# Side-chain swaps in a nanobody against a DUF167 protein

The target was a DUF167 domain-containing protein from Chaetomiaceae.

Target sequence: MASRAIWYELAAKQAARNTLFLRCDITTGAPTSRQGIIAITEPAIKISVAAPARERRANHAVVKVLAEALNLRESNVQIIRGIKSRVKTFTAQGWWIDEPGEDRCLRRVLEYLEEARLNGGRRR

Starting nanobody, numbered sequentially along the chain: EVQLQASGGGLVQAGGSLRLSCAASRSNPIIIAMGWYRQAPGKQRELVASIIGSTYTLYPDSVKGRFAISRDNAENTVYLQMNSLKPEDTAVYYCNTRGSRGRDFWGQGTQVTVSS

Predicted structure:
């Protein structure tokens, strides 16, 4: 099965929320002017951050980039895999992710990410 | 403002193919995504294919492997190649573009009818 950058899991019965998964390929130490989403590819979302290649700071910088792109609070975005790796997986939760329709959610995710890519990694 | 002109619909036998096209005929605004939706009588409009940016494609399972979306950025034209058509693909097909700040633009629908 081909690797996917973005996938979605429906909430288990009751109380759980839908979860969006984002596989990212991270470049650290970039100039601040180039921080953000660089490319959206099938195996990974390519993201560049100004933070140095230190685990905690780089991971937090990516959370900030993703939260801003997806119109979510930072607390709704978490790293779940690849804490020490260039390739990392994040989860996201939010009201629009909880709405029914996987295809609508994935399209909205990709639209948000593409808009962020075009705007230099931040919405204005 | 984006103006969209869709073409390529028609009547076809089951198992046949059609190619739809939709051109943005005016300025080149920032276009986040282009796509095709369809609506059969008595049903809600549903996504058939989407291309985000110039390369990332999405399809629902009902058409995956049979339909292919592509985009020509130089002409701001989106295409839908529809193969192995089935009677349940009969619908009015609409193209759309998604601009910045969530603005959607819709083309005129084109009828696709697939006979048994």
């Amino acid at each position: 099965m081909a690797s996917r950058a973005i996938w979605y899991e429906l909430a288990a019965k009751q109380a759980a929320r839908n979860t969006l998964f984002l596989r990212c390929d991270i470049t650290t130490g970039a100039p601040t002017s180039r921080q953000g989403i660089i490319a959206i590819t099938e195996p990974a979302i390519k993201i560049s951050v100004a933070a140095p290649a230190r685990e905690r700071r780089a991971n937090h910088a990516v959370v900030k980039v993703l939260a801003e792109a997806l119109n979510l609070r930072e607390s709704n975005v978490q790293i779940i895999r690849g804490i020490k790796s260039r390739v990392k997986t994040f989860t996201a939760q939010g009201w629009w992710i909880d709405e029914p329709g996987e295809d609508r959610c994935l399209r909205r995710v990709l639209e948000y990410l593409e808009e962020a890519r075009l705007n230099g990694g931040r919405r204005r | 403002e984006v103006q969209l002109q869709a073409s390529g619909g028609g009547l076809v036998q089951a198992g046949g193919s059609l190619r739809l096209s939709c051109a943005a005929s005016r300025s080149n605004p920032i276009i986040i995504a282009m796509g095709w939706y369809r609506q059969a009588p008595g049903k809600q409009r549903e996504l058939v294919a989407s291309i985000i940016g110039s390369t990332y494609t999405l399809y629902p399972d009902s058409v995956k492997g049979r339909f292919a979306i592509s985009r020509d950025n130089a002409e701001n034209t989106v295409y839908l190649q529809m193969n192995s058509l089935k009677p349940e693909d009969t619908a009015v097909y609409y193209c759309n573009t998604r601009g910045s700040r969530g603005r959607d633009f819709w083309g005129q629908g084109t009828q696709v009818t697939v006979s048994s």

All structures and binding changes here were predicted by computer, not measured in the lab.

## 1. I30R

Consider I30R, which replaced a CDR1 isoleucine that only grazed the target's L118. Predicted binding stayed about the same. The arginine reached far enough to hydrogen-bond with target N119, but such a bond may gain little over bonding to water. The starting sequence remained the working design.

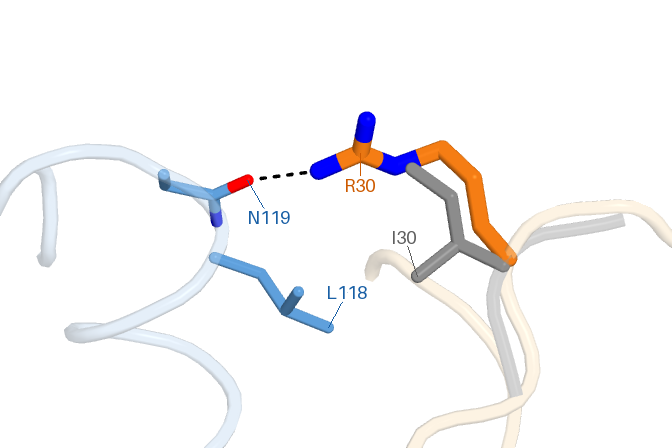
I30R beside target L118 and N119, with the old side chain in gray, the new one in orange and target residues in blue. Dashes in these pictures mark polar contacts in a single prediction; the discussion ignores those that don't recur across predictions.

## 2. A33S

The binder's A33, in CDR1, rested against E111 on a target helix. Think of A33S as a predicted upgrade to binding. Serine kept that packing and hydrogen-bonded to target R107 and E111, although the binder's Y37 stopped packing on R107. A hydroxyl probably suited these charged neighbors while adding little bulk. This candidate became the working design.

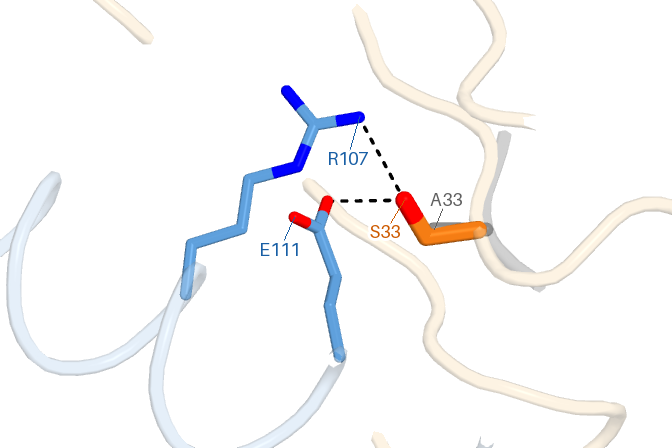
A33S with target R107 and E111.

## 3. G35D

The binder's G35, at the end of CDR1, lay just within reach of target R107. The G35D variant gave a large loss in predicted affinity and was discarded. Aspartate formed a salt bridge with R107, but the pose shifted. The binder's Y37 and S50 lost contacts with R107, its Y56 left target I40, and its positive R98 came close to R107. The rearrangement apparently cost more than the charge pair returned.

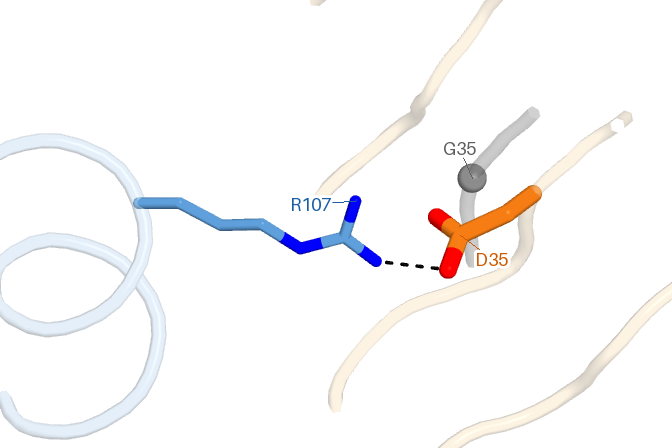
G35D with target R107.

## 4. S33D

S33D replaced the binder serine that hydrogen-bonded to target R107 and E111. The prediction flagged a large affinity loss, and the swap was dropped. No reliable pose emerged, so the new contacts were unknown. Plausibly, a carboxylate was repelled by E111, where a neutral hydroxyl could donate a hydrogen bond.

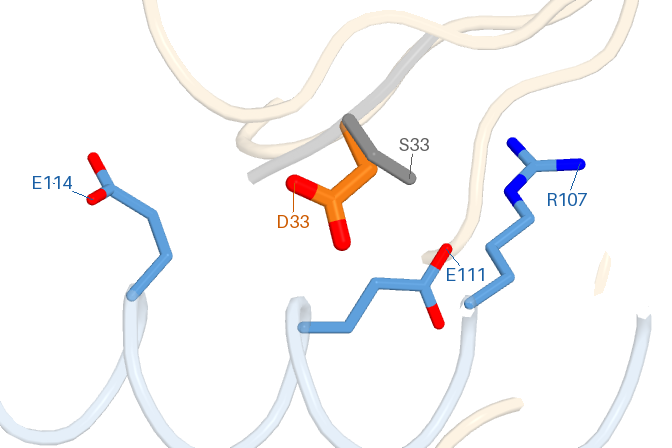
S33D laid onto the earlier design's pose, with target R107, E111 and E114.

## 5. L58K

The binder's L58, in CDR2, packed against target L106, R107 and L110. Engineered into the working design, L58K loosened predicted binding and was not kept.

Lysine made a salt bridge with target D103, and the pose moved. The binder's I30 gained packing on target L118, and its Y56 bonded to the backbone of target I40 and T41. However, its S33 and Y37 lost their hydrogen bonds to R107, and S33 stopped packing on E111. Those losses, along with the leucine's nonpolar contacts, probably outweighed the gains.

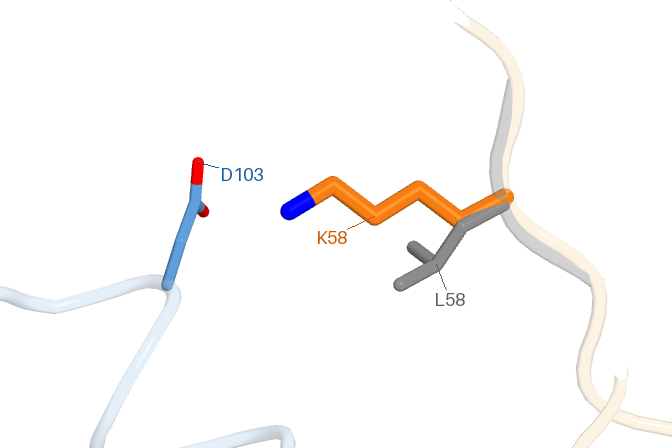
L58K with target D103, the old binder laid onto the new pose.

## 6. G35R

Through G35R, the binder's glycine at the fringe of target R107 became a long, positive residue, and predicted affinity held steady. Arginine formed a salt bridge with target E111 but sat near the like charge of R107, which lost contacts with the binder's S33, Y37 and S50. Gains and losses seemed to cancel, so glycine stayed.

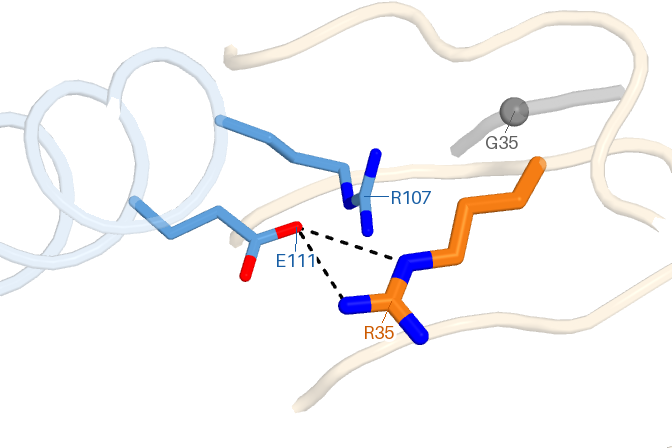
G35R with target R107 and E111.

## 7. I32T + G35L + Y56S

The binder's I32 packed on target E111, E114 and E115, and its G35 skirted R107. In CDR2, its Y56 lay across target I40, T41, E42 and L110, where a strand and loop met the helix.

Consider I32T + G35L + Y56S, which greatly worsened predicted binding and was rejected. The model could not place this candidate reliably. Stripping away the aromatic ring was a plausible cause, but the swaps' effects could not be separated.

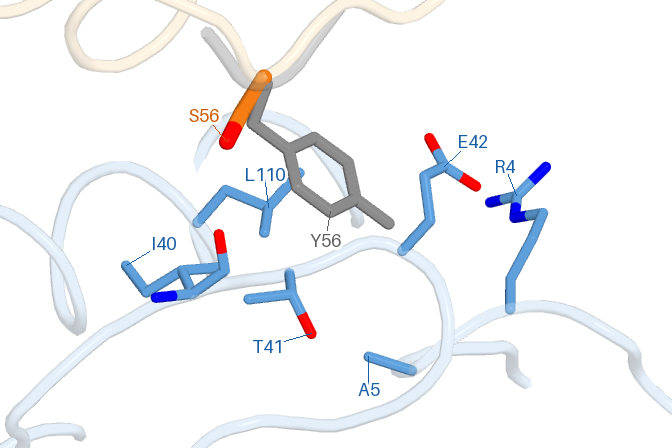
Y56S laid onto the earlier design's pose, with target residues including I40, T41, E42 and L110.

## 8. S33G + I52R + R98Q

The binder's S33 bonded to target R107 and E111, its CDR2 residue I52 packed on L110, E111 and E114, and its CDR3 residue R98 formed a salt bridge with E111. S33G + I52R + R98Q amounted to a severe predicted downgrade and was set aside. The pose was too uncertain to interpret. Every swap altered a partner of E111, so the combination may have undermined that part of the interface.

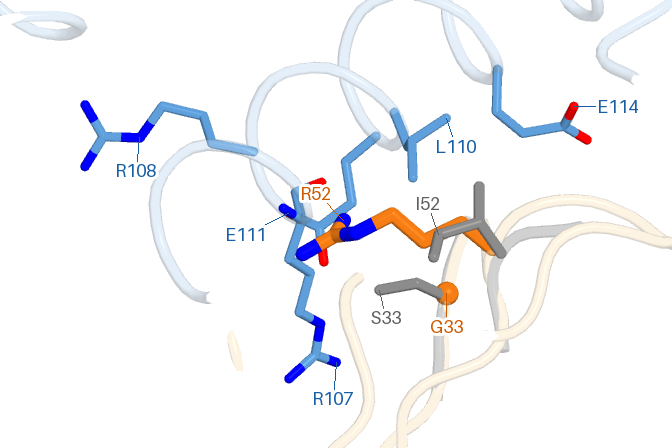
I52R and S33G laid onto the earlier design's pose, with target residues including R107, L110, E111 and E114.

## 9. S33T + M34Q + I52H

This candidate changed the binder's hydrogen-bonding S33, its M34 at the margin of target R107, and its I52 against L110, E111 and E114. With S33T + M34Q + I52H, predicted affinity fell, and the working design stood.

Threonine only brushed E111, glutamine made no lasting contact, and histidine packed on R107 and L110. The binder's Y56 and T57 gained contacts with target I6 and E42, respectively, while its S50 and N96 lost contacts with R107. A weaker hold on E111 may have contributed, though no swap was tested alone.

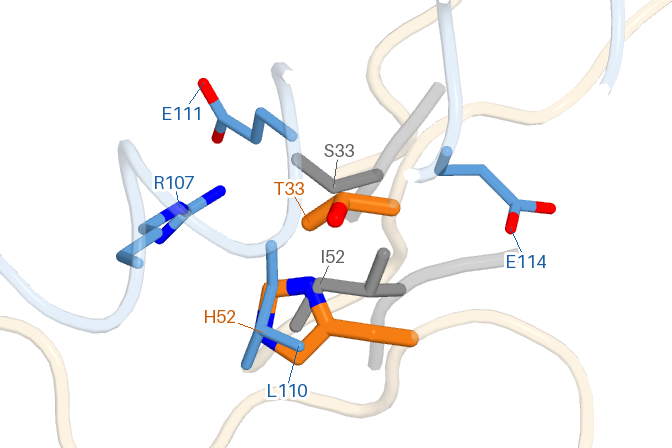
I52H and S33T with target R107, L110, E111 and E114.

## 10. S33H + M34H + G53N

The binder's S33 sat against target R107 and E111, while its M34 and CDR2 residue G53 lightly touched R107 and E114, respectively. S33H + M34H + G53N was flagged for a steep predicted affinity loss and went no further. Without a dependable pose, the cause stayed open. A histidine ring may have been too large for the serine's space.

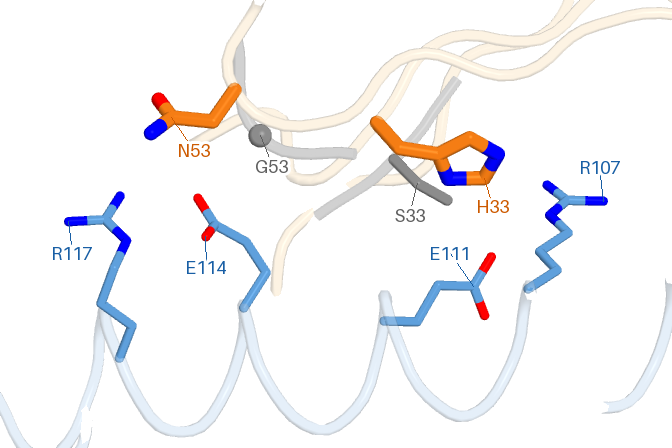
S33H and G53N with target R107, E111, E114 and R117.

## 11. I30R + G53A + Y56F

The binder's I30 and G53 made marginal contact with target L118 and E114, respectively, and its Y56 covered I40, T41, E42 and L110. Introduced together, I30R + G53A + Y56F tightened predicted binding and gave the new working design.

Arginine hydrogen-bonded to target N119 and the L118 backbone, alanine packed on E114, and phenylalanine kept the tyrosine's packing, suggesting that the hydroxyl was dispensable. The gain came even though the binder's S33, Y37 and S50 lost contacts with R107. Since I30R alone had been neutral on the starting sequence, the other swaps or the combination probably accounted for it.

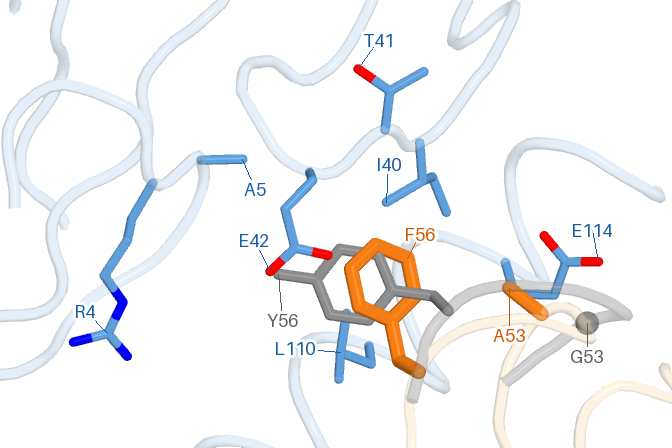
Y56F and G53A with target residues including I40, T41, E42, L110 and E114.

## 12. I32D + A53Y + F56R

The binder's I32 packed on target E111, E114 and E115, its A53 on E114, and its F56 on the patch around I40 and L110. Through I32D + A53Y + F56R, predicted affinity fell sharply, and the candidate was abandoned.

The binder adopted a different pose. Tyrosine packed on E111 and E114 and bonded to the E111 backbone. Arginine packed on I40 and L110, bonded to the I40 backbone and paired with E114. Aspartate had no stable contact, consistent with repulsion by the glutamates, although the other swaps could also have moved the binder.

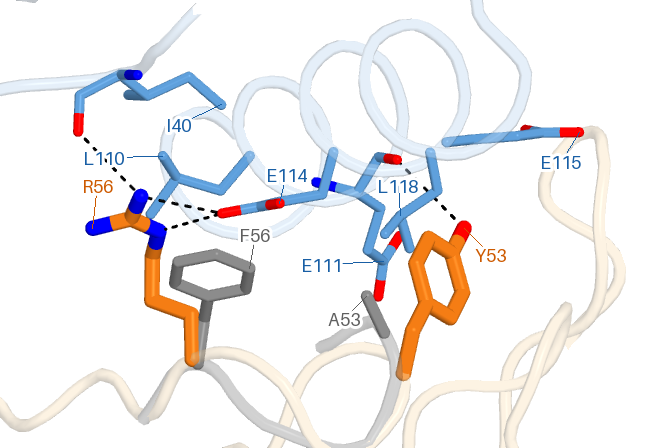
F56R and A53Y with target residues including I40, L110, E111 and E114, the old binder laid onto the new pose.

## 13. R30L + A53V + Y59R

The binder's R30 bonded to target L118 and N119, its A53 packed on E114, and its CDR2 residue Y59 just reached D103. Consider R30L + A53V + Y59R, which was predicted to bind far more weakly and was not retained. No trustworthy pose was available to explain why. Leucine could not make the arginine's hydrogen bonds, but their earlier neutral result argued against blaming that loss alone.

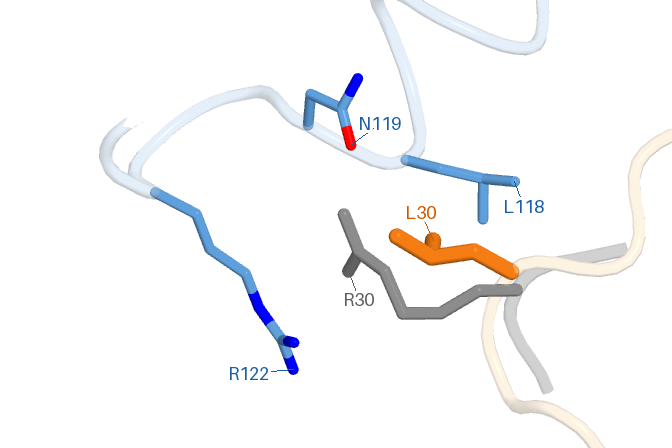
R30L laid onto the earlier design's pose, with target L118, N119 and R122.

## 14. I31H + S50D + F56H

The binder's I31, in CDR1, grazed target E114 and L118, its CDR2 residue S50 grazed R107, and its F56 packed around I40 and L110. Think of I31H + S50D + F56H as a major downgrade in predicted binding. The pose was unresolved, and the swaps were dropped. Histidine's more polar ring may have suited the F56 patch poorly, though burying an aspartate at position 50 could also have been costly.

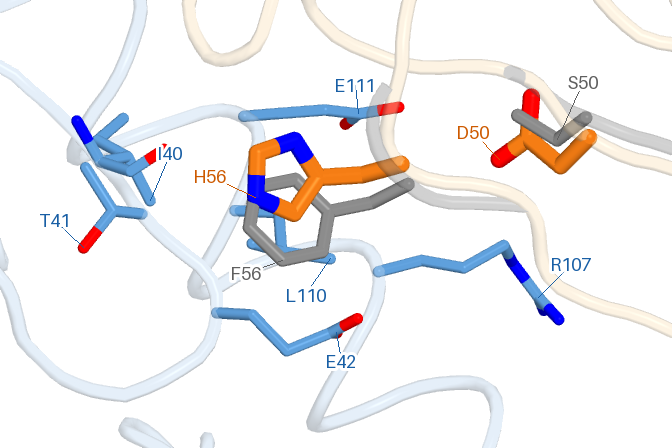
F56H and S50D with target residues including I40, E42, R107 and L110.

## 15. I52K + L58N + S100P

The binder's I52 now packed on target R107, L110 and E111, and its L58 on R107. Its S100, in CDR3, lightly touched E115, L118 and N119. The I52K + L58N + S100P variant showed a large predicted affinity loss and was rejected. The model found no convincing placement. Making both nonpolar residues polar could have weakened packing, while proline could have distorted CDR3.

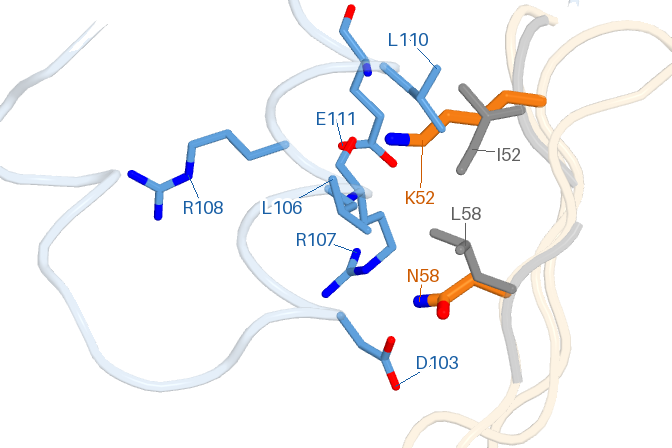
I52K and L58N laid onto the earlier design's pose, with target residues including D103, R107, L110 and E111.

## 16. F56Q + L58W + Y59H

The binder's F56 spanned target I40, T41, E42 and L110, its L58 leaned on R107, and its Y59 bordered D103. The prediction flagged F56Q + L58W + Y59H as an affinity loss, leaving the working design unchanged.

Glutamine retained only L110, and histidine had no persistent contact. Tryptophan packed on D103 and R107 and hydrogen-bonded to D103, while the backbone of the binder's R101 bonded to target E115. These additions apparently did not offset the lost packing on the strand and loop.

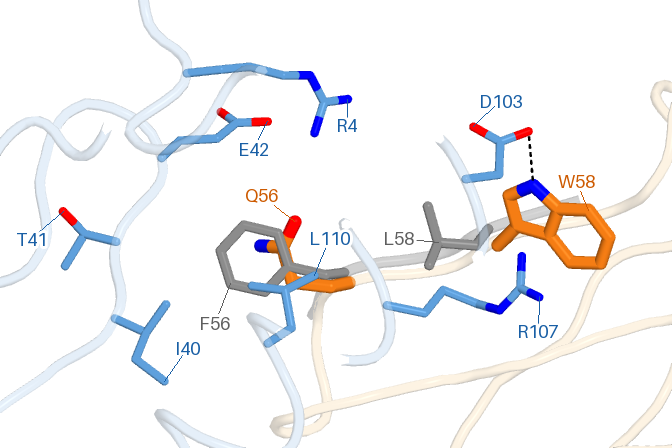
F56Q and L58W with target residues including I40, T41, E42, D103, R107 and L110.

## 17. I32V + M34D + L58V

The binder's I32 packed on target E111, E114 and E115, its M34 had no regular target contact, and its L58 packed on R107. Built into the working design, I32V + M34D + L58V strengthened predicted binding and was carried forward.

V32 preserved the glutamate contacts, D34 stayed off the target, and V58 packed on both D103 and R107. In the binder's framework, K64 gained a salt bridge with D103, although D61 also approached that like charge. The shorter valines may have allowed a closer fit, but no swap could be credited individually.

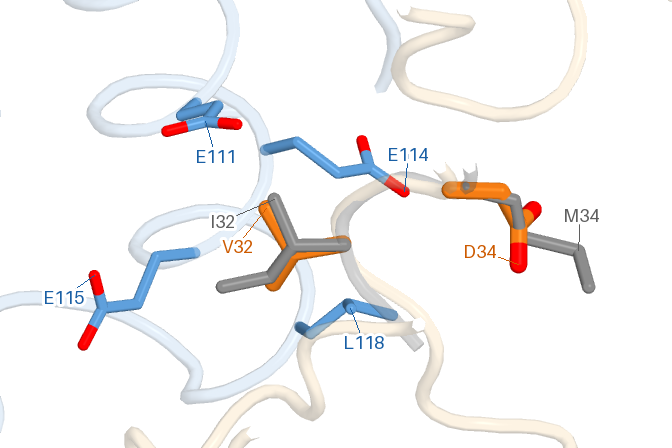
I32V and M34D with target E111, E114, E115 and L118.

## The final design and the target's preferences

The best design carried I30R + I32V + A33S + M34D + G53A + Y56F + L58V. It was predicted to bind far better than the start, with moderate confidence in the modelled interface.

Final sequence: EVQLQASGGGLVQAGGSLRLSCAASRSNPRIVSDGWYRQAPGKQRELVASIIASTFTVYPDSVKGRFAISRDNAENTVYLQMNSLKPEDTAVYYCNTRGSRGRDFWGQGTQVTVSS

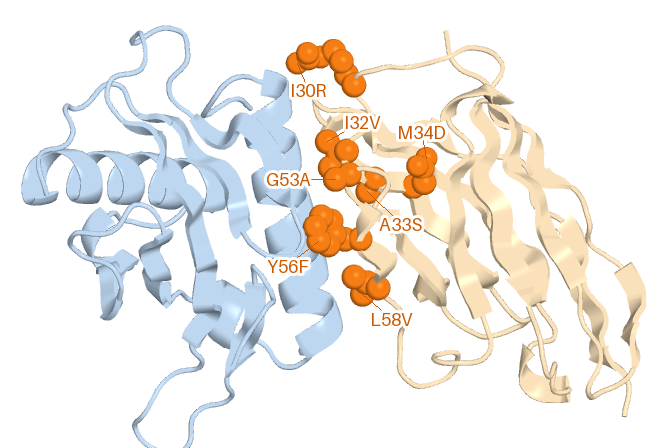
The final complex, with the target in pale blue, the binder in pale orange and side chains that differ from the start as orange spheres.

The predictions favored compact side chains along the target's charged helix. The clearest case was serine at binder position 33, the only swap that improved predicted binding alone, whose hydrogen bond to target E111 persisted to the end. Nonpolar binder residues supplied the surrounding packing: V32 on the glutamates, I52 on L110 and E111, A53 on E114, and V58 and L47 on R107.

At binder position 56, the predictions favored phenylalanine or tyrosine over target I40, T41, E42 and L110. Toward the ends of the site, they accommodated polar partners: the binder's R30 and S100 at target L118 and N119, and its K64 at D103.

They disfavored aspartate at binder positions 33 and 35 and lysine at 58. Candidates with polar replacements at 32, 52 or 56 also fared poorly, though always alongside other swaps. New salt bridges brought no predicted gain when they displaced existing contacts, so the modelled target favored modest changes that preserved packing over charge matching alone.